# Reading a minibinder interface, swap by swap

The surface covered here belongs to a DUF4304 domain-containing protein from Pseudomonadota. It is made largely of loops, with neighbouring strands and short helical stretches, and it mixes aromatic and charged side chains. The binder is a helical minibinder of 79 residues. Nothing here was made or assayed; all structures and binding effects are computed.

Target: MSREGDLMRKALRRHLLPALAHLGFVGKSSKFQRLLPDWQDLLAIQYFRYGGSFILEFGRRERGPLSTSWGPVVPEEKLDVVYISPGERGRLQETEAEARDLFAGFSFEGFGEDFSKYEALAMRVATLLPQVDAWLSQRVKGPNIHAL

Starting binder: MISFEELAANVRLLYRVRRAVKREAAKYPNPTREQLVEVARKILRAFGVRATEREVNWLVWFYYMEGDELEEEVLAAGE

Here is the predicted structure of the unmutated complex.
């Protein structure tokens, strides 16, 4: 894990995780769930394998354990967003106009040691969370929502 | 030939595709974004999957963001 990656994670803990908690998501670092009477909402902070950027990925499913096609039943508390079908997932990313590459992740490349840059990005992403909530509940695609 | 939607509905096949992308990408120690997209296209073609540009980009994120633990679990369960 790079120094920039460590700083980004620290800023997200400080500014994004409280905003997620306000929306009812429970988690510790990168994987979260929100339980409603009929729905389970799953969300993950997904970091690019080669570093330098992240997105949020999320989906909504019916409450209860998941019967898998490959064998085991997965209890509700063990599920995360990767168990939701790709066609039922949404992603929070940069808009097409603001994207720096084909992947449109929130980029912290080149921020270096200036922690205030990581905080500004984390706070900006937190302001986008209403778009996540609208997509999960109503399938409304705000400008930062990418889906198949 | 199958659609990307059909691939995505078959979790075991999806993870076989992911594993193939991972293995092909490993041939590049520091791949460019364009190389990663081309790897994804190559593998989808090899599996007989039709995909739009958006779906190729989704696979790149699927491979390059998700950990290997679920892949191993899904594929091992099918043995």
């Amino acid at each position: 894990m790079s120094r920039e990656g460590d700083l980004m994670r620290k800023a997200l803990r400080r500014h994004l995780l409280p905003a997620l908690a306000h929306l009812g998501f429970v988690g510790k670092s990168s994987k979260f769930q929100r339980l409603l009477p009929d729905w389970q909402d799953l969300l993950a902070i997904q970091y690019f394998r080669y570093g330098g950027s992240f997105i949020l990925e999320f989906g909504r499913r019916e409450r209860g354990p998941l019967s898998t096609s490959w064998g085991p039943v997965v209890p509700e508390e063990k599920l995360d967003v990767v168990y939701i079908s790709p066609g039922e997932r949404g992603r929070l990313q940069e808009t097409e106009a603001e994207a720096r590459d084909l992947f449109a992740g929130f980029s912290f490349e080149g921020f270096g040691e200036d922690f205030s840059k990581y905080e500004a990005l984390a706070m900006r992403v937190a302001t986008l969370l209403p778009q996540v909530d609208a997509w999960l509940s109503q399938r409304v695609k705000g400008p930062n929502i990418h889906a198949l | 030939m199958i659609s990307f939607e059909e691939l995505a509905a078959n979790v075991r096949l999806l993870y076989r595709v992911r594993r193939a992308v991972k293995r092909e990408a490993a041939k590049y120690p520091n791949p460019t974004r364009e190389q990663l997209v081309e790897v994804a296209r190559k593998i989808l073609r090899a599996f007989g999957v039709r995909a739009t540009e958006r779906e190729v980009n989704w696979l790149v994120w699927f491979y390059y963001m998700e950990g290997d633990e679920l892949e191993e679990e899904v594929l091992a369960a099918g043995e």

Every swap is in the binder. Each mutant is built from, and compared with, the template: the best design so far.

## 1. Y64->F + M65->A

Y64, in helix 4, packs on target F48, R49 and Y50. M65, in the following loop, touches target Q46, Y47, F48 and I55. Does this pair compromise binding?

Prediction: It doesn't; it strengthens it, and both swaps enter the template. F64 keeps the aromatic packing and a backbone hydrogen bond to target R49, while A65 only grazes the surface. Less bulk may ease the fit, but neither swap can be credited alone.

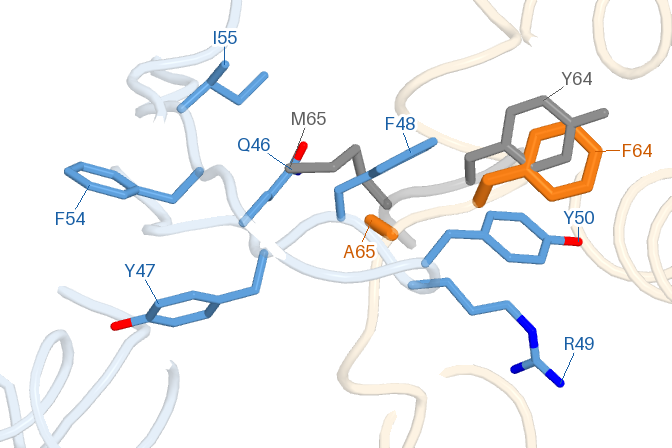
Y64->F + M65->A beside target Q46 to Y50 and I55, with old side chains gray, new ones orange and target residues blue. Only one of the repeated predictions is pictured each time, with dashes for its possible hydrogen bonds; some don't hold up in repeat predictions, and the text doesn't count them.

## 2. K22->R

K22, in helix 2, lies near target R49, another positive charge. Would the arginine mutant bind less well than the template?

Prediction: No, it would bind better, and R22 is kept. The like charges remain close, but R22 now packs on R49, and binder D68 gains a salt bridge to target K31. Arginine's flat tip can stack against another arginine, which may help.

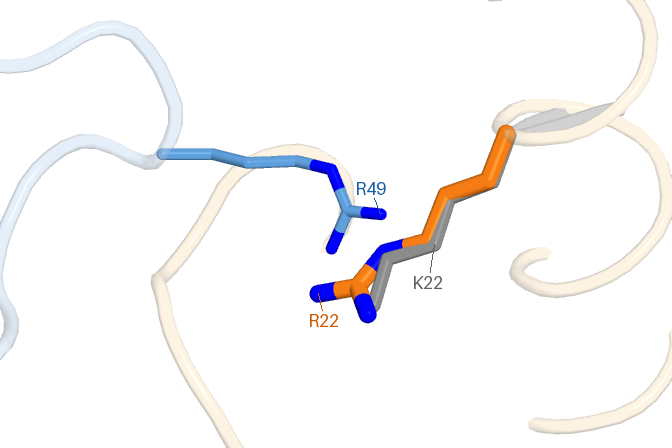
K22->R beside target R49.

## 3. R33->Y

R33, in helix 3, packs on target F48, D101, L102 and F103, forming a salt bridge with D101. Should we expect tyrosine to improve the binder?

Prediction: No, expect no meaningful change; the template stands. Y33 keeps most of the packing and hydrogen-bonds to D101, which apparently substitutes for the salt bridge.

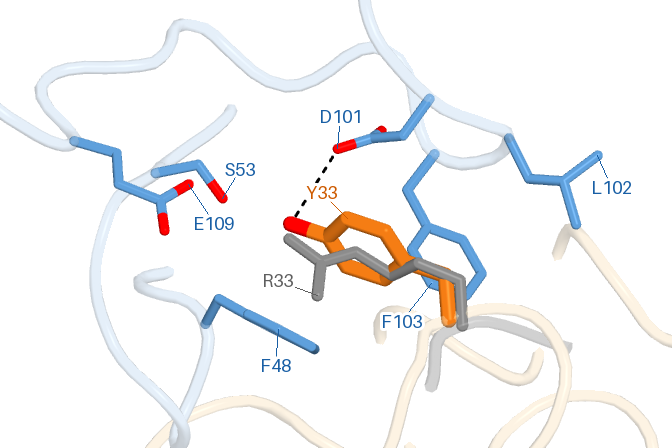
R33->Y among target F48, D101, L102 and F103.

## 4. L70->R

L70, in helix 5, rests on target D80 and Y83. How does arginine here affect affinity?

Prediction: Affinity decreases, so leucine stays. R70 packs on and hydrogen-bonds to Y83 but loses touch with D80. The new bond may not repay the cost of sheltering a charge from water.

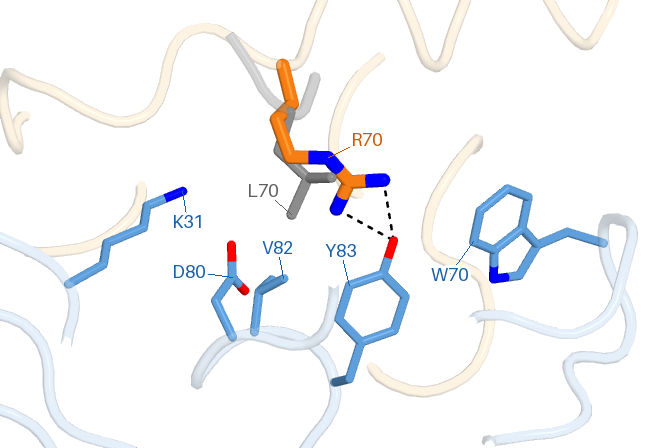
L70->R near target W70, D80, V82 and Y83.

## 5. R33->K

R33 still lies against target F48, L102 and F103, paired with D101. What does lysine do to affinity?

Prediction: Nothing meaningful; affinity holds steady and arginine remains. K33 preserves the salt bridge and most of the packing, so the two long, positive side chains seem interchangeable at this stage.

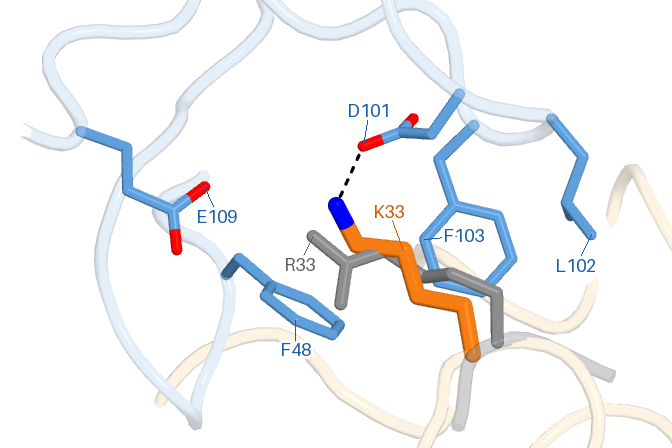
R33->K among target F48, D101, L102 and F103.

## 6. F4->V

F4, in helix 1, packs on target P86 and L148. Does valine compromise binding?

Prediction: It doesn't; it strengthens it, and V4 joins the template. Valine just brushes P86, while binder E5 gains a hydrogen bond to the backbone of target G87. Removing the ring may let the helix settle differently.

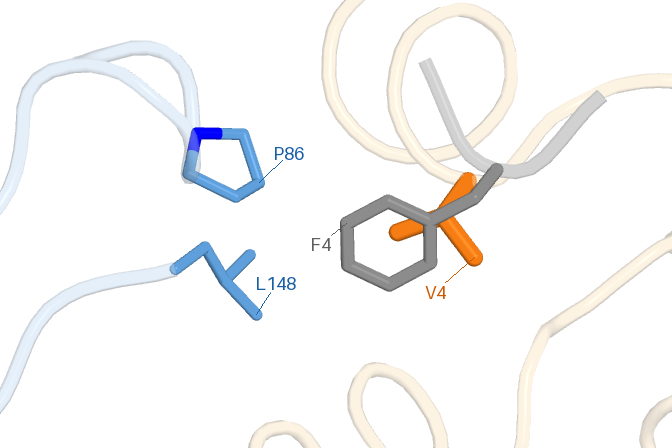
F4->V beside target P86 and L148.

## 7. K42->R

K42, in helix 3, has no lasting contact with the target. Would the arginine mutant bind less well?

Prediction: No, about as well, and the template is unchanged. R42 also stays clear of the target, as seems to befit a neutral swap.

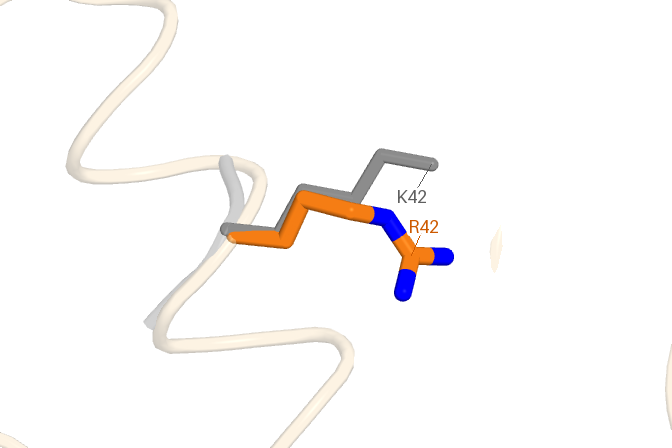
K42->R, with no target residue close enough to draw.

## 8. R12->K + W61->P

R12, in helix 2, touches target W70. W61, in helix 4, packs on target Y47, F48, S53, F54, I55 and F103, and hydrogen-bonds to the F103 backbone. Should we expect this pair to improve the binder?

Prediction: No, expect no meaningful change; neither swap is kept. K12 still touches W70, while P61 only skims target Q46, I55 and R91. Binder A9 and N10 gain contacts with W70, perhaps compensating. Still, the contacts do not really explain why replacing a well-packed tryptophan with helix-disrupting proline is tolerated.

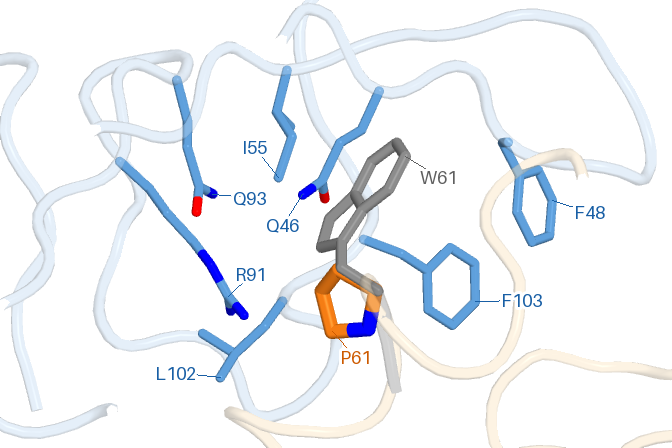
W61->P near target Q46, F48, I55, R91 and F103.

## 9. A8->M

A8, in helix 1, touches target P86. What effect does methionine have on affinity?

Prediction: Affinity increases, and M8 is carried forward. Its longer, flexible chain covers both P86 and G87, plausibly improving the nonpolar fit. Binder L14 and W58 also engage P86, and R33 gains a salt bridge to target E109, although E5 loses its hydrogen bonds.

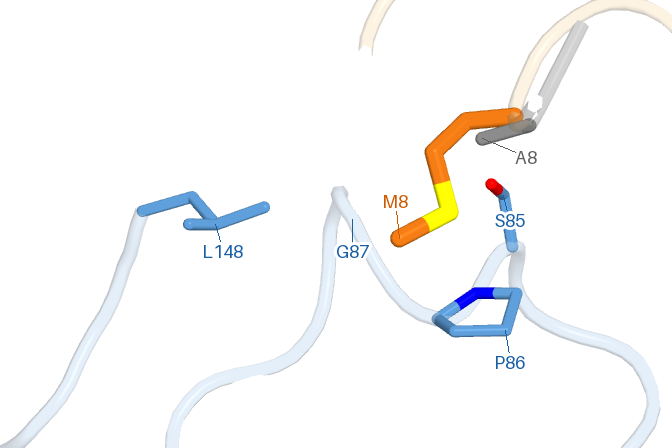
A8->M near target S85, P86 and G87, with the old binder laid onto the new pose.

## 10. L36->F

L36, in helix 3, nestles against target F48, Y50 and F103. What does phenylalanine do to affinity?

Prediction: Lowers it sharply; leucine stays. F36 keeps Y50 and F103 but loses F48, as does binder R33. The rigid ring is probably too bulky for this aromatic cluster.

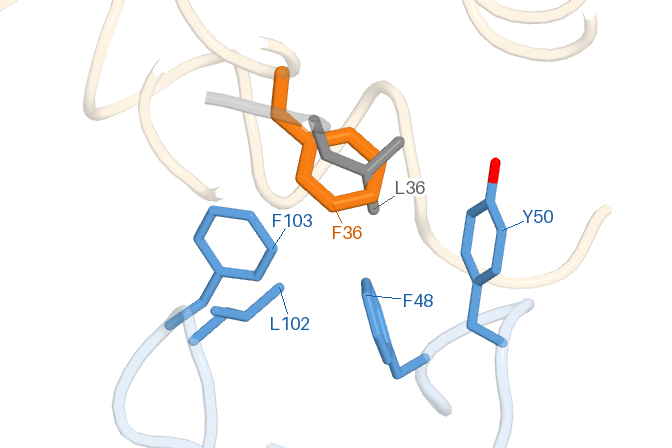
L36->F among target F48, Y50 and F103.

## 11. L70->Q

L70 now packs on target W70, V82 and Y83. Does glutamine compromise binding?

Prediction: Yes, severely, so the template stands. Q70 makes no stable contact, and binder V11 loses target W70. Together with the arginine mutant, this suggests that the patch prefers a nonpolar partner.

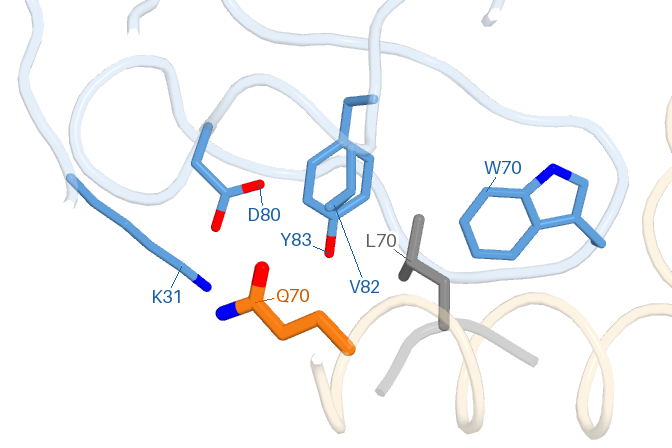
L70->Q near target W70, V82 and Y83.

## 12. E66->S

E66, in a loop, forms a salt bridge with target R9, packs on Y47 and R49, and shares a backbone hydrogen bond with Y47. Would the serine mutant bind less well?

Prediction: Yes, far less well, and it is dropped. No reliable placement emerges, so its contacts are unknown. Serine probably lacks both the reach and the charge to hold R9.

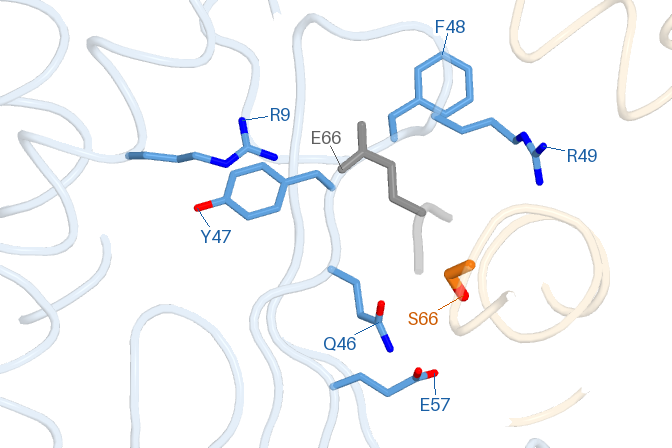
E66->S near target R9, Y47 and R49, with the mutant laid onto the template's pose.

## 13. L36->M + F62->N

L36 meets target F48, Y50 and F103, while F62, in helix 4, rests on target P86. Should we expect this pair to improve the binder?

Prediction: No, expect a steep decline; neither is kept. The mutant's position on the target is too uncertain to read contacts from. Polar asparagine may suit P86 poorly, but either swap could be responsible.

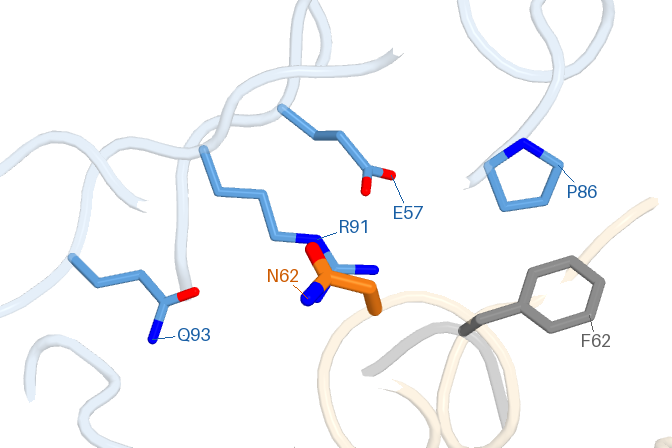
F62->N near target P86 and R91, with the mutant laid onto the template's pose.

## 14. P31->S

P31, in the loop before helix 3, packs on target Y50. How does serine affect affinity?

Prediction: Affinity decreases greatly, so proline remains. S31 lets go of Y50, and binder L36 loses target F48. Proline likely both stiffens the loop and offers a compact face to the tyrosine ring.

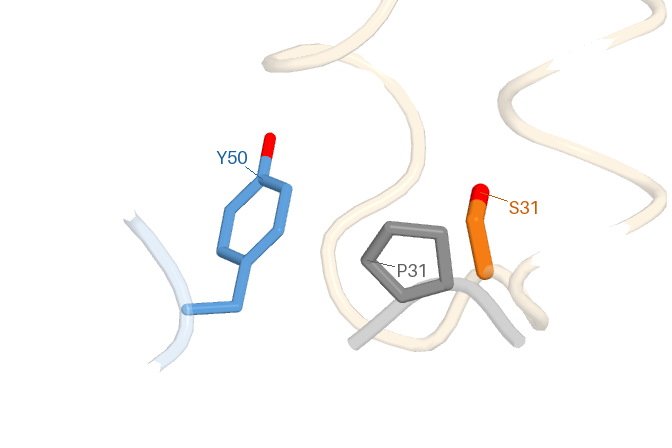
P31->S beside target Y50.

## 15. A25->F

A25, in helix 2, just grazes target Y50. What does phenylalanine do to affinity?

Prediction: Lowers it substantially; alanine stays. F25 gains no real grip on Y50, and binder R33 loses its bridge to target E109. The bulk may shift the binder, though the local contacts offer no clear explanation.

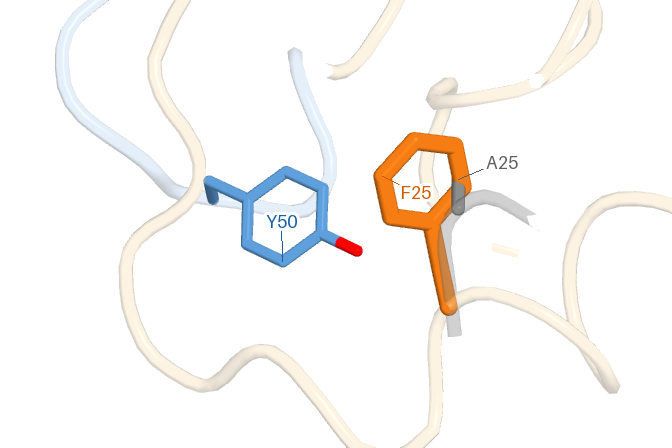
A25->F beside target Y50.

## 16. R33->E

R33 packs on target F48 and F103 and now pairs with both D101 and E109. Does glutamate compromise binding?

Prediction: Yes, badly, and arginine is retained. E33 hydrogen-bonds to the backbone of target L102, but loses both salt bridges and sets a negative charge beside D101. Since tyrosine and lysine were tolerated earlier, repulsion is the likelier cause.

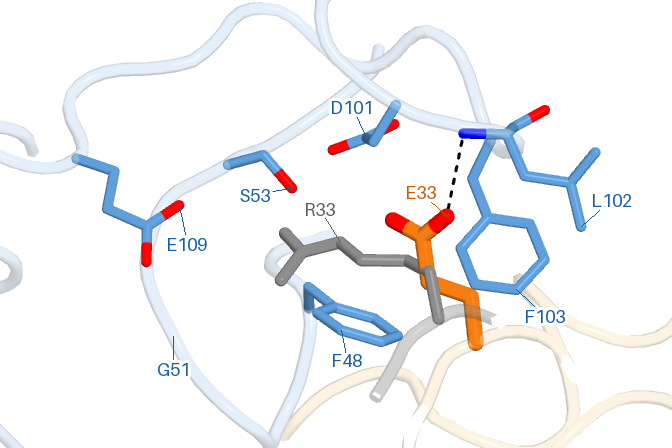
R33->E among target D101, L102, F103 and E109.

## 17. P31->W

P31 again starts out against target Y50. Would the tryptophan mutant bind less well?

Prediction: Yes, much less well; the template holds. W31 reaches both Y50 and F48, but binder R33 loses F48. With small and large replacements both faring poorly, proline's shape or rigidity seems more important than contact area.

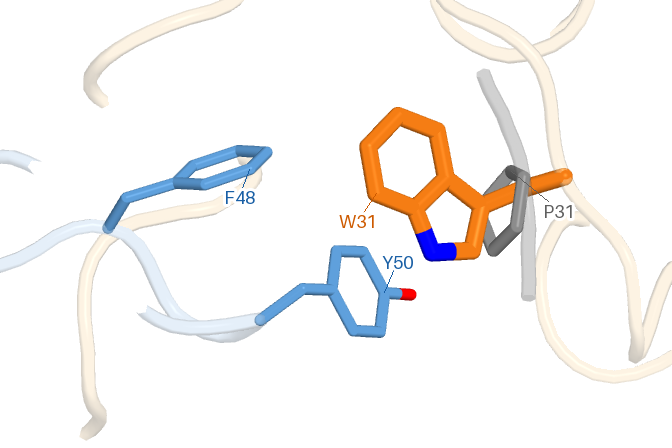
P31->W beside target F48 and Y50.

## 18. E34->G

E34, in helix 3, leans on target L102. Should we expect glycine to improve the binder?

Prediction: No, expect a large decline; the swap is discarded. G34 loses that contact and may loosen the helix. As in several other mutants, binder M8 and L14 also lose target G87 and P86, respectively, hinting at a wider shift in fit.

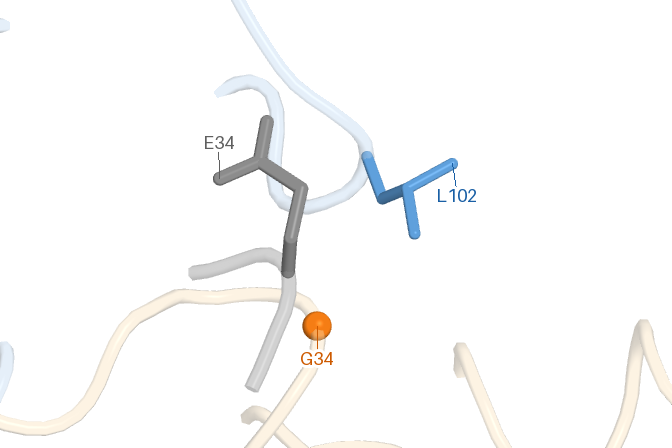
E34->G beside target L102.

## What this target wants

The best design is mutant 9, carrying F4->V + A8->M + K22->R + Y64->F + M65->A. It is predicted to bind far better than the starting binder, with a confidently modelled interface.

Final binder: MISVEELMANVRLLYRVRRAVRREAAKYPNPTREQLVEVARKILRAFGVRATEREVNWLVWFYFAEGDELEEEVLAAGE

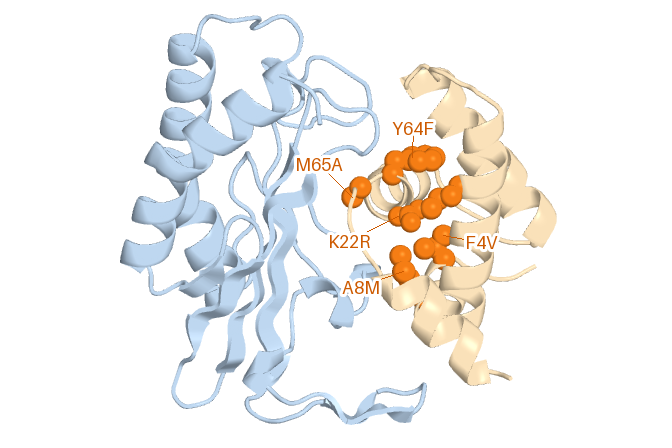
The whole final complex, with the target pale blue, the binder pale orange and side chains that differ from the start as orange spheres.

The predictions favor well-fitted nonpolar side chains on the target's ring-rich patches. Around target F48, Y50 and F103, that means binder proline at 31 and leucine at 36, with F64 and A65 supported as a pair. Target W70, V82 and Y83 suit leucine at binder 70. Near target P86 and G87, methionine is preferred at binder 8 and valine at 4. Binder W58 and W61 make broad contacts, but W58 was never swapped, and W61 was replaceable in one double mutant.

Among charged residues, the predictions favor binder E66 facing target R9, R22 against target R49, and E34 on target L102. Binder 33 needs a long or aromatic side chain that can bond to target D101. They argue against negative charge at 33, polar residues at 70, large rings at 25, 31 or 36, serine at 31 or 66, and glycine at 34.